A lone tryptophan marks the binding site on this target, the Xre/MbcA/ParS-like toxin-binding domain of an Alteromonas antitoxin protein. Around it lie hydrophobic helical faces, charged side chains and the loop that ends the chain. The binder was a nanobody, numbered sequentially along its chain. All structures and binding effects here are predictions from computation, and none should be taken as an experimental finding.

Target sequence: MTNAELVELLGISVSTLSRRANAGKLGVGESEKVVRLVQMINAGITLFDGNKEKAMSWLKSPSRGLNGIQPITMISTYAGTSEVLAFIGRLEHGVYC

Starting nanobody: DVQLVESGGGLVHPGGSLRLSCAASGRTSSIHNMGWFRQAPGKDREFVAAINLYIDLTYYADSVQGRFTISRDNDKNSVYLQMNSLKPEDTAVYYCAASRVLRRRLRLDEVTYWGRGTQVTVSS

The two are predicted to dock like this:
């Protein structure tokens, strides 16, 4: 994810996020959204064997396993993020269907 | 249920190329991984390449890495194996395989459906 895309999704710069997080000065909504974003990105990177470019491409593309929704947009809610993380978990652990 | 039909096999000289196709039909919404295995006479069936149909993660056996490329048609349930720089050691029957297990990688012990196979012969 580019810094510009991150700014757009979160509404603040990466450097501002880092400074505010280090100083404990993120608002509750900002902190929760940042945590969800980091969780989703890290899970995606692991899913793609450490390949950040492929992980970001998948997160930004409509997903078959998520009803055609782009996973990255699902950080807007806790429920949406949990749905993406659960889907990734099913892929990692395997589910007989 | 699900049927897998391979095509594109044949005879080619060493260093040549072939493109295998596998078309899936039937209840294709139940398959989550597709790939290719091969079997040479007197040997066990071995993994070649696979693609996860949900996230397009691709991966390859070490012996074909850099020479073979797996891909799929976004509009259809078909996968393709582009085989470049073919060697006599690649001679085998190539089988399309699919799995109903929702997992990021295809495992031999989880293959649910097999094609009939297509012969690839690399010979001078």
């Amino acid at each position: 994810m580019t810094n510009a895309e991150l700014v757009e999704l979160l509404g603040i710069s990466v450097s501002t996020l880092s400074r505010r997080a280090n100083a404990g000065k993120l608002g509750v909504g900002e902190s929760e959204k940042v945590v969800r974003l980091v969780q989703m990105i890290n899970a995606g990177i692991t899913l793609f064997d450490g390949n950040k470019e492929k992980a970001m491409s998948w997160l930004k593309s409509p997903s078959r396993g998520l009803n055609g929704i782009q996973p990255i947009t699902m950080i807007s809610t806790y429920a949406g993020t949990s749905e993406v993380l659960a889907f990734i978990g099913r892929l990692e652990h395997g589910v007989y269907c | 249920d699900v049927q897998l039909v391979e095509s594109g096999g044949g005879l080619v000289h060493p260093g040549g190329s072939l493109r295998l196709s596998c078309a899936a039909s039937g209840r294709t919404s139940s398959i989550h991984n597709m790939g290719w295995f091969r079997q040479a006479p007197g040997k066990d069936r071995e993994f070649v390449a696979a693609i996860n149909l949900y996230i397009d993660l691709t991966y390859y056996a070490d012996s074909v890495q850099g020479r073979f490329t797996i891909s799929r048609d976004n509009d259809k349930n078909s996968v393709y194996l582009q085989m470049n720089s073919l060697k006599p050691e690649d001679t085998a029957v190539y089988y399309c395989a699919a799995s109903r297990v929702l997992r990021r990688r295809l495992r031999l012990d989880e293959v649910t459906y097999w094609g009939r196979g297509t012969q690839v012969t690399v010979s001078s």

In the starting model, the binder's CDR2 set I55 against target L47, F48, W58 and L91, with Y54 and L57 on either side. CDR3 ran along the target's tail, making backbone hydrogen bonds and presenting arginines to target D49 and E92. This design served as the first lead.

## Design 1

Under L57F/R104A, the predicted interface became much weaker than the current lead's. In CDR2, F57 touched target F48 as leucine had. In CDR3, A104 kept the backbone hydrogen bond to target L91 but lost the arginine's salt bridges to D49 and E92, its hydrogen bond to the L47 backbone and its contact with L47 and L91. Stripping away that long, charged side chain was the likelier cause, although neither mutation was tested alone.

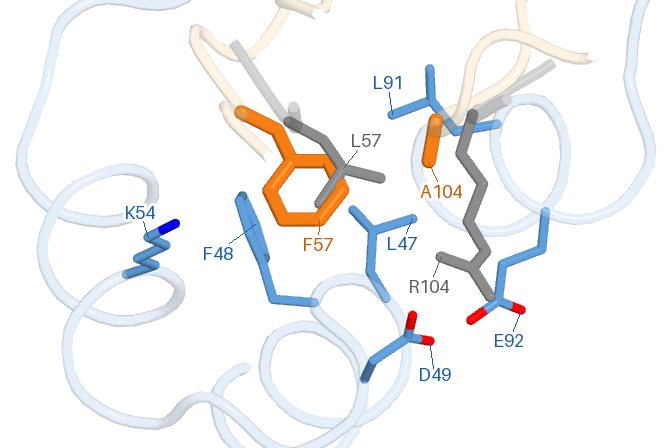
R104A and L57F near target L47, F48, D49, L91 and E92, with old side chains gray, new ones orange and target residues blue. Here and below, any dashes link polar atoms that lie close in one sampled model; only those that persist from model to model count as bonds in the text.

## Design 2

For Y54L/V101I, computed affinity roughly matched the current lead. L54 still met target R64 and F87 but no longer reached G65, and the binder's I55 picked up F87. In CDR3, I101 kept target Y96 and let go of G94. The pair amounted to a small reshuffle of hydrophobic contacts, in which opposing effects could have been hidden.

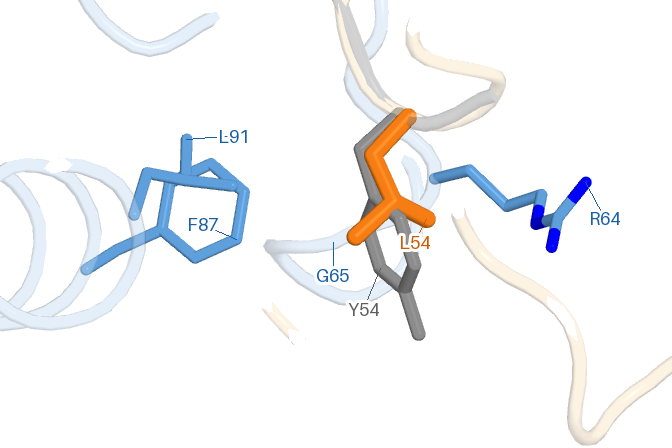
Y54L beside target R64, G65, F87 and L91.

## Design 3

The L57N/L102I mutant was expected to bind about as avidly as the current lead. N57 stayed against target F48 and added a hydrogen bond to target K54. I102 preserved the backbone bond to target V95 and extended its contact from L91 to R90, V95 and C97. The binder's R104 also bonded to the target T46 backbone, but both it and I55 lost side-chain contact with L91, which may have offset the additions.

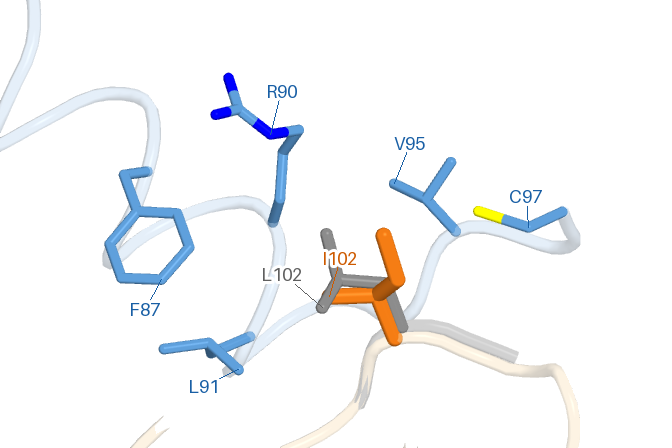
L102I among target F87, R90, L91, V95 and C97.

## Design 4

The predicted outcome for I31D/V101D, compared with the current lead, was a large loss. The model could not place this binder reliably, so its contacts are unknown. Previously, I31 in CDR1 had made a backbone hydrogen bond to target R64, and V101 had rested on G94 and Y96. A carboxylate would plausibly be costly against that uncharged stretch of the tail, but either aspartate could have been responsible.

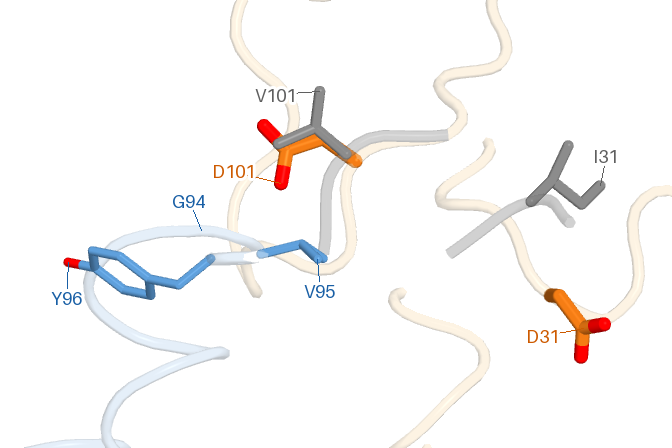
V101D and I31D, with target G94, V95 and Y96.

## Design 5

The R100Y/R103E variant was modelled as binding far less tightly than the current lead, and no dependable binding position emerged. R100 had only grazed target V95 and C97, whereas R103 had hydrogen-bonded to the H93 backbone and lain against G94. Glutamate cannot donate that bond. The pair also made CDR3 much less positive near target D49 and E92, another possible cost.

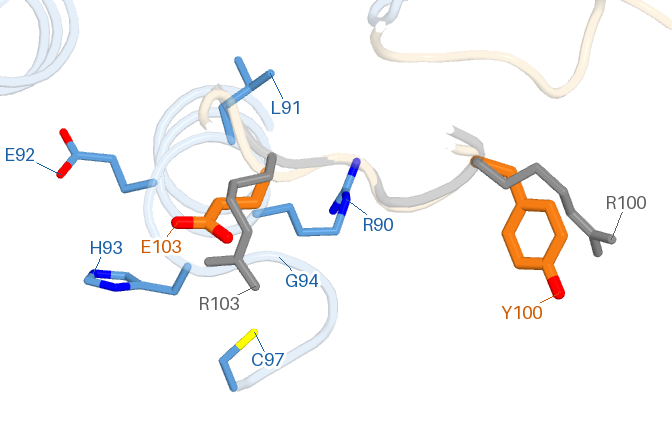
R103E and R100Y near target E92, H93, G94 and C97.

## Design 6

With Y54T/L102G, the computed interface was weaker than the current lead's. T54 retained only target F87, which the binder's I55 now also touched. G102 kept the backbone bond to target V95 but had no side chain to cover L91. Lost hydrophobic burial and a more flexible CDR3 were plausible costs, though the threonine may have contributed too.

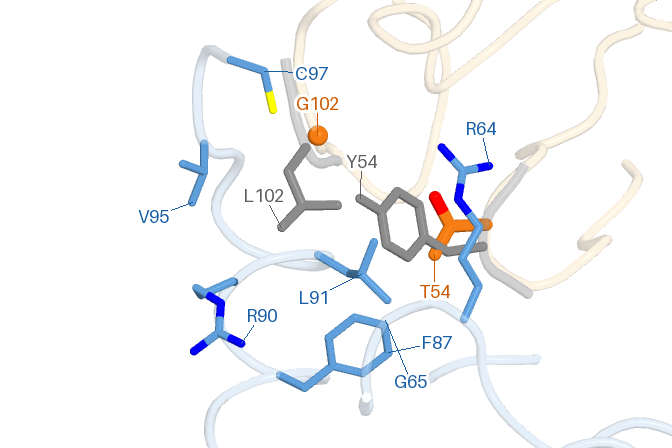
L102G and Y54T with target R64, F87, L91 and V95.

## Design 7

For Y54F/R103L, predicted affinity fell below the current lead. F54 reproduced the tyrosine's contacts with target R64, G65 and F87. L103 lay against target H93 and G94 but could not hydrogen-bond to the H93 backbone. That missing bond, and the charge removed with it, seemed the likelier explanation.

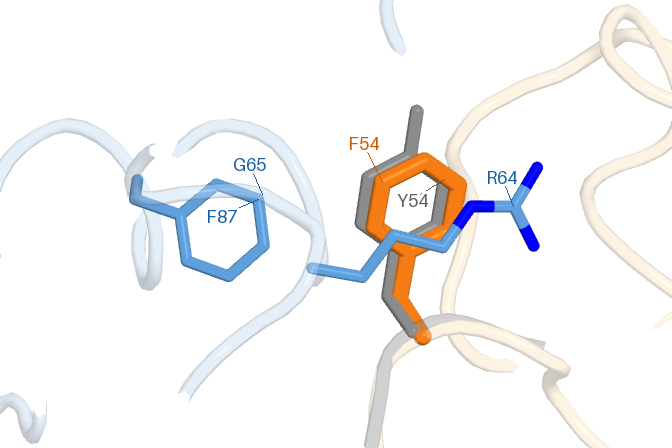
Y54F against target R64, G65 and F87.

## Design 8

The L102P/R105K mutant was expected to bind less avidly than the current lead. K105 maintained the salt bridge to target D49. Proline has no backbone NH to donate, and P102 lost the bond to target V95 while only brushing R90, L91 and G94. The binder's H32 and V101 also came away from target C97 and Y96, suggesting that the proline had loosened the hold on the whole tail.

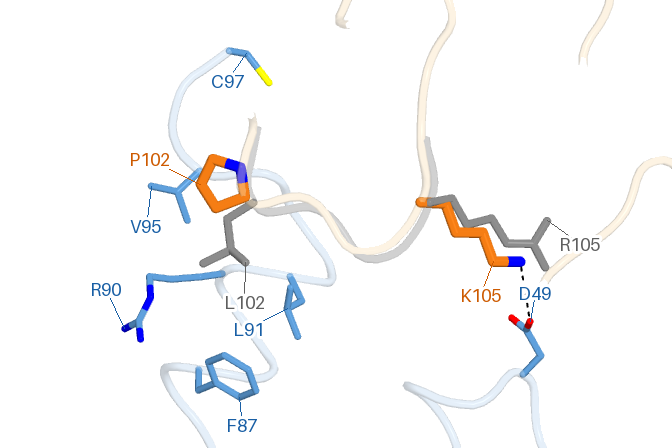
L102P and R105K with target D49, R90, L91 and V95.

## Design 9

Against the current lead, L102M was a wash in the predictions. M102 kept the backbone bond to target V95 and reached F87, R90, V95 and C97 as well as L91. The wider reach brought no benefit, perhaps because methionine's flexible chain costs more to hold still.

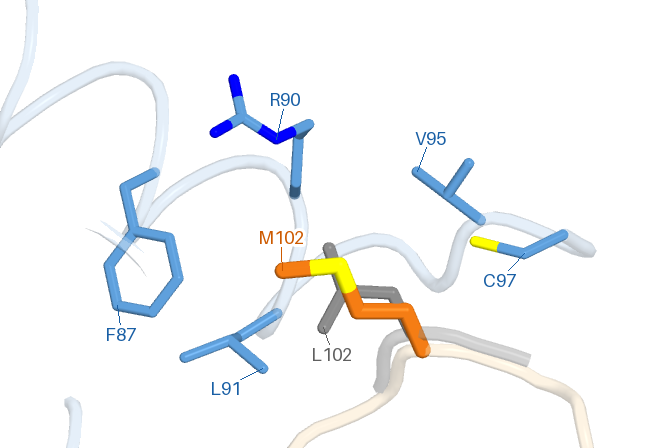
L102M among target F87, R90, L91, V95 and C97.

## Design 10

The L53D variant was modelled as binding less tightly than the current lead. L53 in CDR2 had hardly met target R64, and D53 formed a salt bridge with it, so the contacts did not explain the decline. An exposed ion pair may not repay the cost of shedding water, or the leucine may have supported the loop.

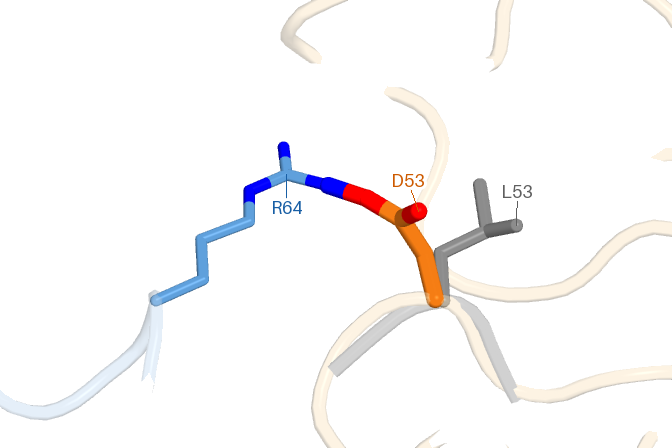
L53D next to target R64.

## Design 11

Under S29N, the predicted interface was about as strong as the current lead's. S29 in CDR1 had skimmed target R64, and N29 made a backbone hydrogen bond to it. A bond at this edge of the site apparently counted for little.

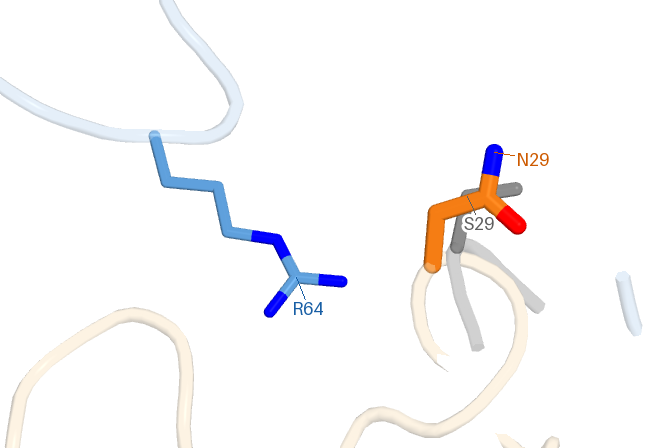
S29N next to target R64.

## Design 12

For Y54L alone, computed affinity rose above the current lead, and this design replaced it. L54 gave up target R64 and G65 and kept F87. The binder's I55 gained F87, while its H32 lost target C97. Leucine may have let CDR2 settle better against F87, although I55 had gained the same contact in designs that did not improve. Comparison with design 2 suggested that V101I had cancelled the benefit there.

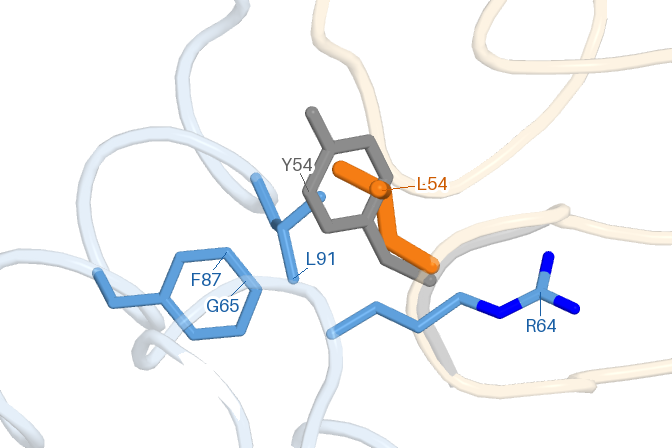
Y54L with target R64, G65, F87 and L91.

## Design 13

The I55L/R103N mutant was expected to bind far less avidly than the current lead. L55 still met target L47, F48, W58 and L91 but lost F87. N103 stayed by target G94 without bonding to the H93 backbone. Elsewhere, the binder's R105 lost its salt bridge to target D49, and its E110 lost a hydrogen bond to Y96. Altered branching at position 55 and the shorter side chain at 103 could both have disturbed the fit.

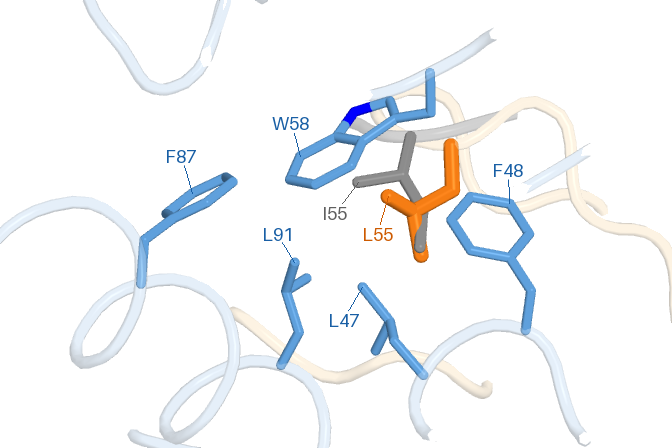
I55L among target L47, F48, W58, F87 and L91.

## Design 14

The predicted result for L54Q/I55N was a large loss relative to the current lead, with no trustworthy placement of the binder. The original pair had covered target F87, with I55 also spanning L47, F48, W58 and L91. Polar amides probably suited this greasy patch poorly, since it offers few partners to replace their bonds to water.

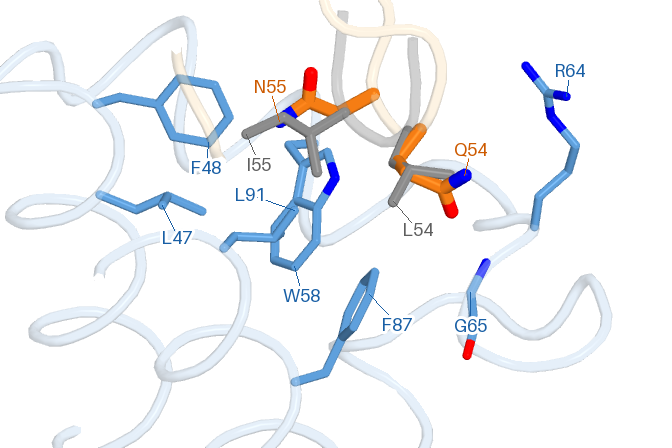
I55N and L54Q with target L47, F48, W58, F87 and L91.

## Design 15

The S29W/L102I variant was modelled as binding more tightly than the current lead, and both mutations were carried forward. W29 made a backbone hydrogen bond to target R64, where serine had no stable contact. I102 retained target R90, L91 and the V95 backbone bond, and added C97. Its branched side chain may have steadied the extended loop. However, L102I had appeared in the neutral design 3, and S29N had made a similar bond without benefit, so neither mutation could be credited alone.

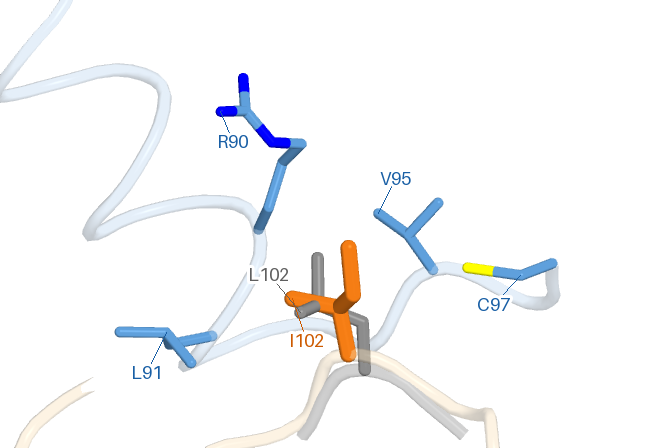
L102I among target R90, L91, V95 and C97.

## Design 16

With L57N/R104K, the computed interface became stronger than the current lead's, making this the new lead. N57 kept target F48 and hydrogen-bonded to target K54, which also gained a backbone hydrogen bond with the binder's T58. K104 preserved the arginine's contacts with target L47, D49 and L91, adding a bond to the T46 backbone and both a salt bridge and close contact with E92. The binder's I55 lost target L91.

Lysine's compact charged tip may have fitted well among these carbonyls and carboxylates. Design 3 had included L57N without a gain, which hinted at a role for lysine, but the backgrounds differed.

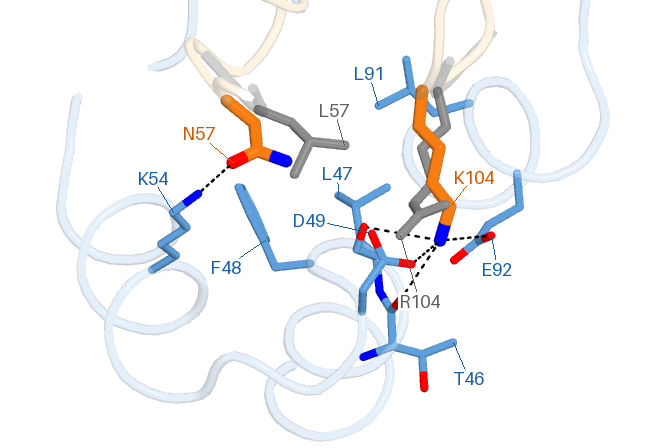
R104K and L57N with target T46, L47, F48, D49, K54 and E92.

## Design 17

For L54P/K104R, predicted affinity dropped far below the current lead. P54 kept target F87 and traded R64 for L91. R104 held both salt bridges and the L91 backbone bond, but lost the bonds to the target T46 and L47 backbones and its side-chain contact with L91 and E92. Arginine had been tolerated in earlier leads, so distortion of CDR2 by proline was a reasonable suspect, possibly compounded by the reversion.

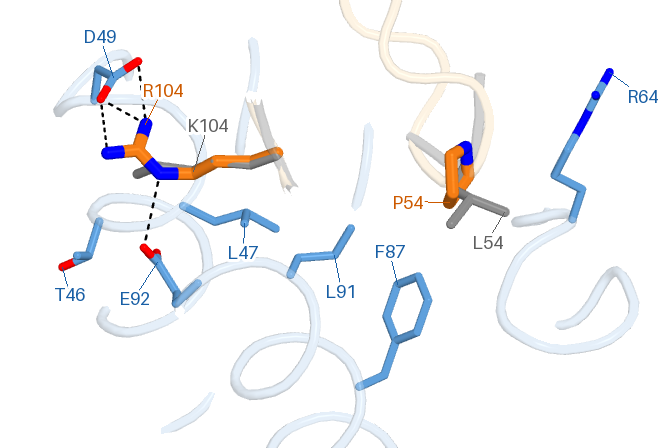
K104R and L54P with target T46, L47, D49, F87, L91 and E92.

## Design 18

The D109E mutant was expected to bind much as the current lead did, and it was not kept. Neither acid at this CDR3 position made a lasting contact with the target, so the extra methylene probably had little to affect.

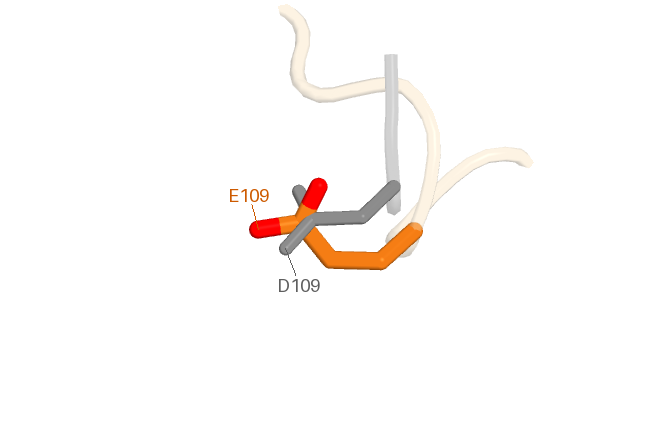
D109E, with no target residue near enough to be drawn.

## What the target wants

Design 16 was the best overall, carrying S29W/Y54L/L57N/L102I/R104K. It was predicted to bind far better than the starting nanobody, with a confidently modelled interface.

Final nanobody: DVQLVESGGGLVHPGGSLRLSCAASGRTWSIHNMGWFRQAPGKDREFVAAINLLIDNTYYADSVQGRFTISRDNDKNSVYLQMNSLKPEDTAVYYCAASRVIRKRLRLDEVTYWGRGTQVTVSS

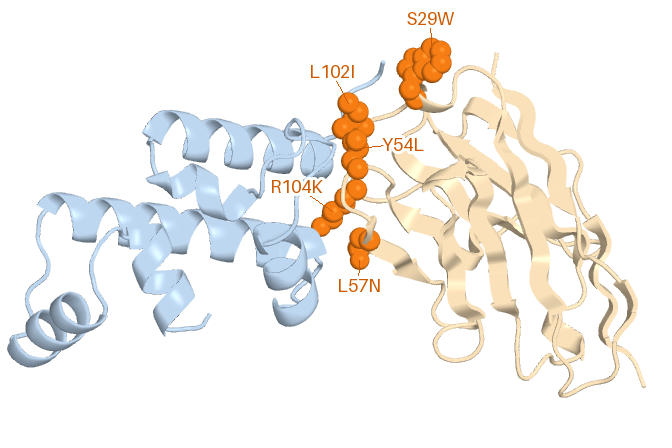
The whole final complex, with the target pale blue, the binder pale orange and side chains that differ from the start as orange spheres.

In CDR2, the predictions favored aliphatic cover for target L47, F48, W58 and F87, supplied by leucine at binder position 54 and isoleucine at 55. At the rim, asparagine at 57 could touch target F48 while bonding to target K54.

In CDR3, they favored valine at 101 against target Y96, and a hydrophobic residue at 102, ultimately isoleucine, that preserved the backbone bond to V95. Positive side chains completed the interface: arginine at 103 for the target H93 backbone, lysine at 104 between D49 and E92, and arginine at 105 for D49. The binder's E110 also bonded to target Y96. W29 came with an improvement but had no listed contact in the final model, leaving its role uncertain.

The predictions disfavored designs with polar residues at 54 and 55, proline at 54 or 102, glycine at 102, aspartates at 31 and 101, or no positive charge at 103 or 104. These warnings all came from paired mutations, so individual blame remains an inference. Single mutations showed that additional contacts did not guarantee better predicted binding: a new hydrogen bond to target R64 changed little, and a new salt bridge to it came with a loss.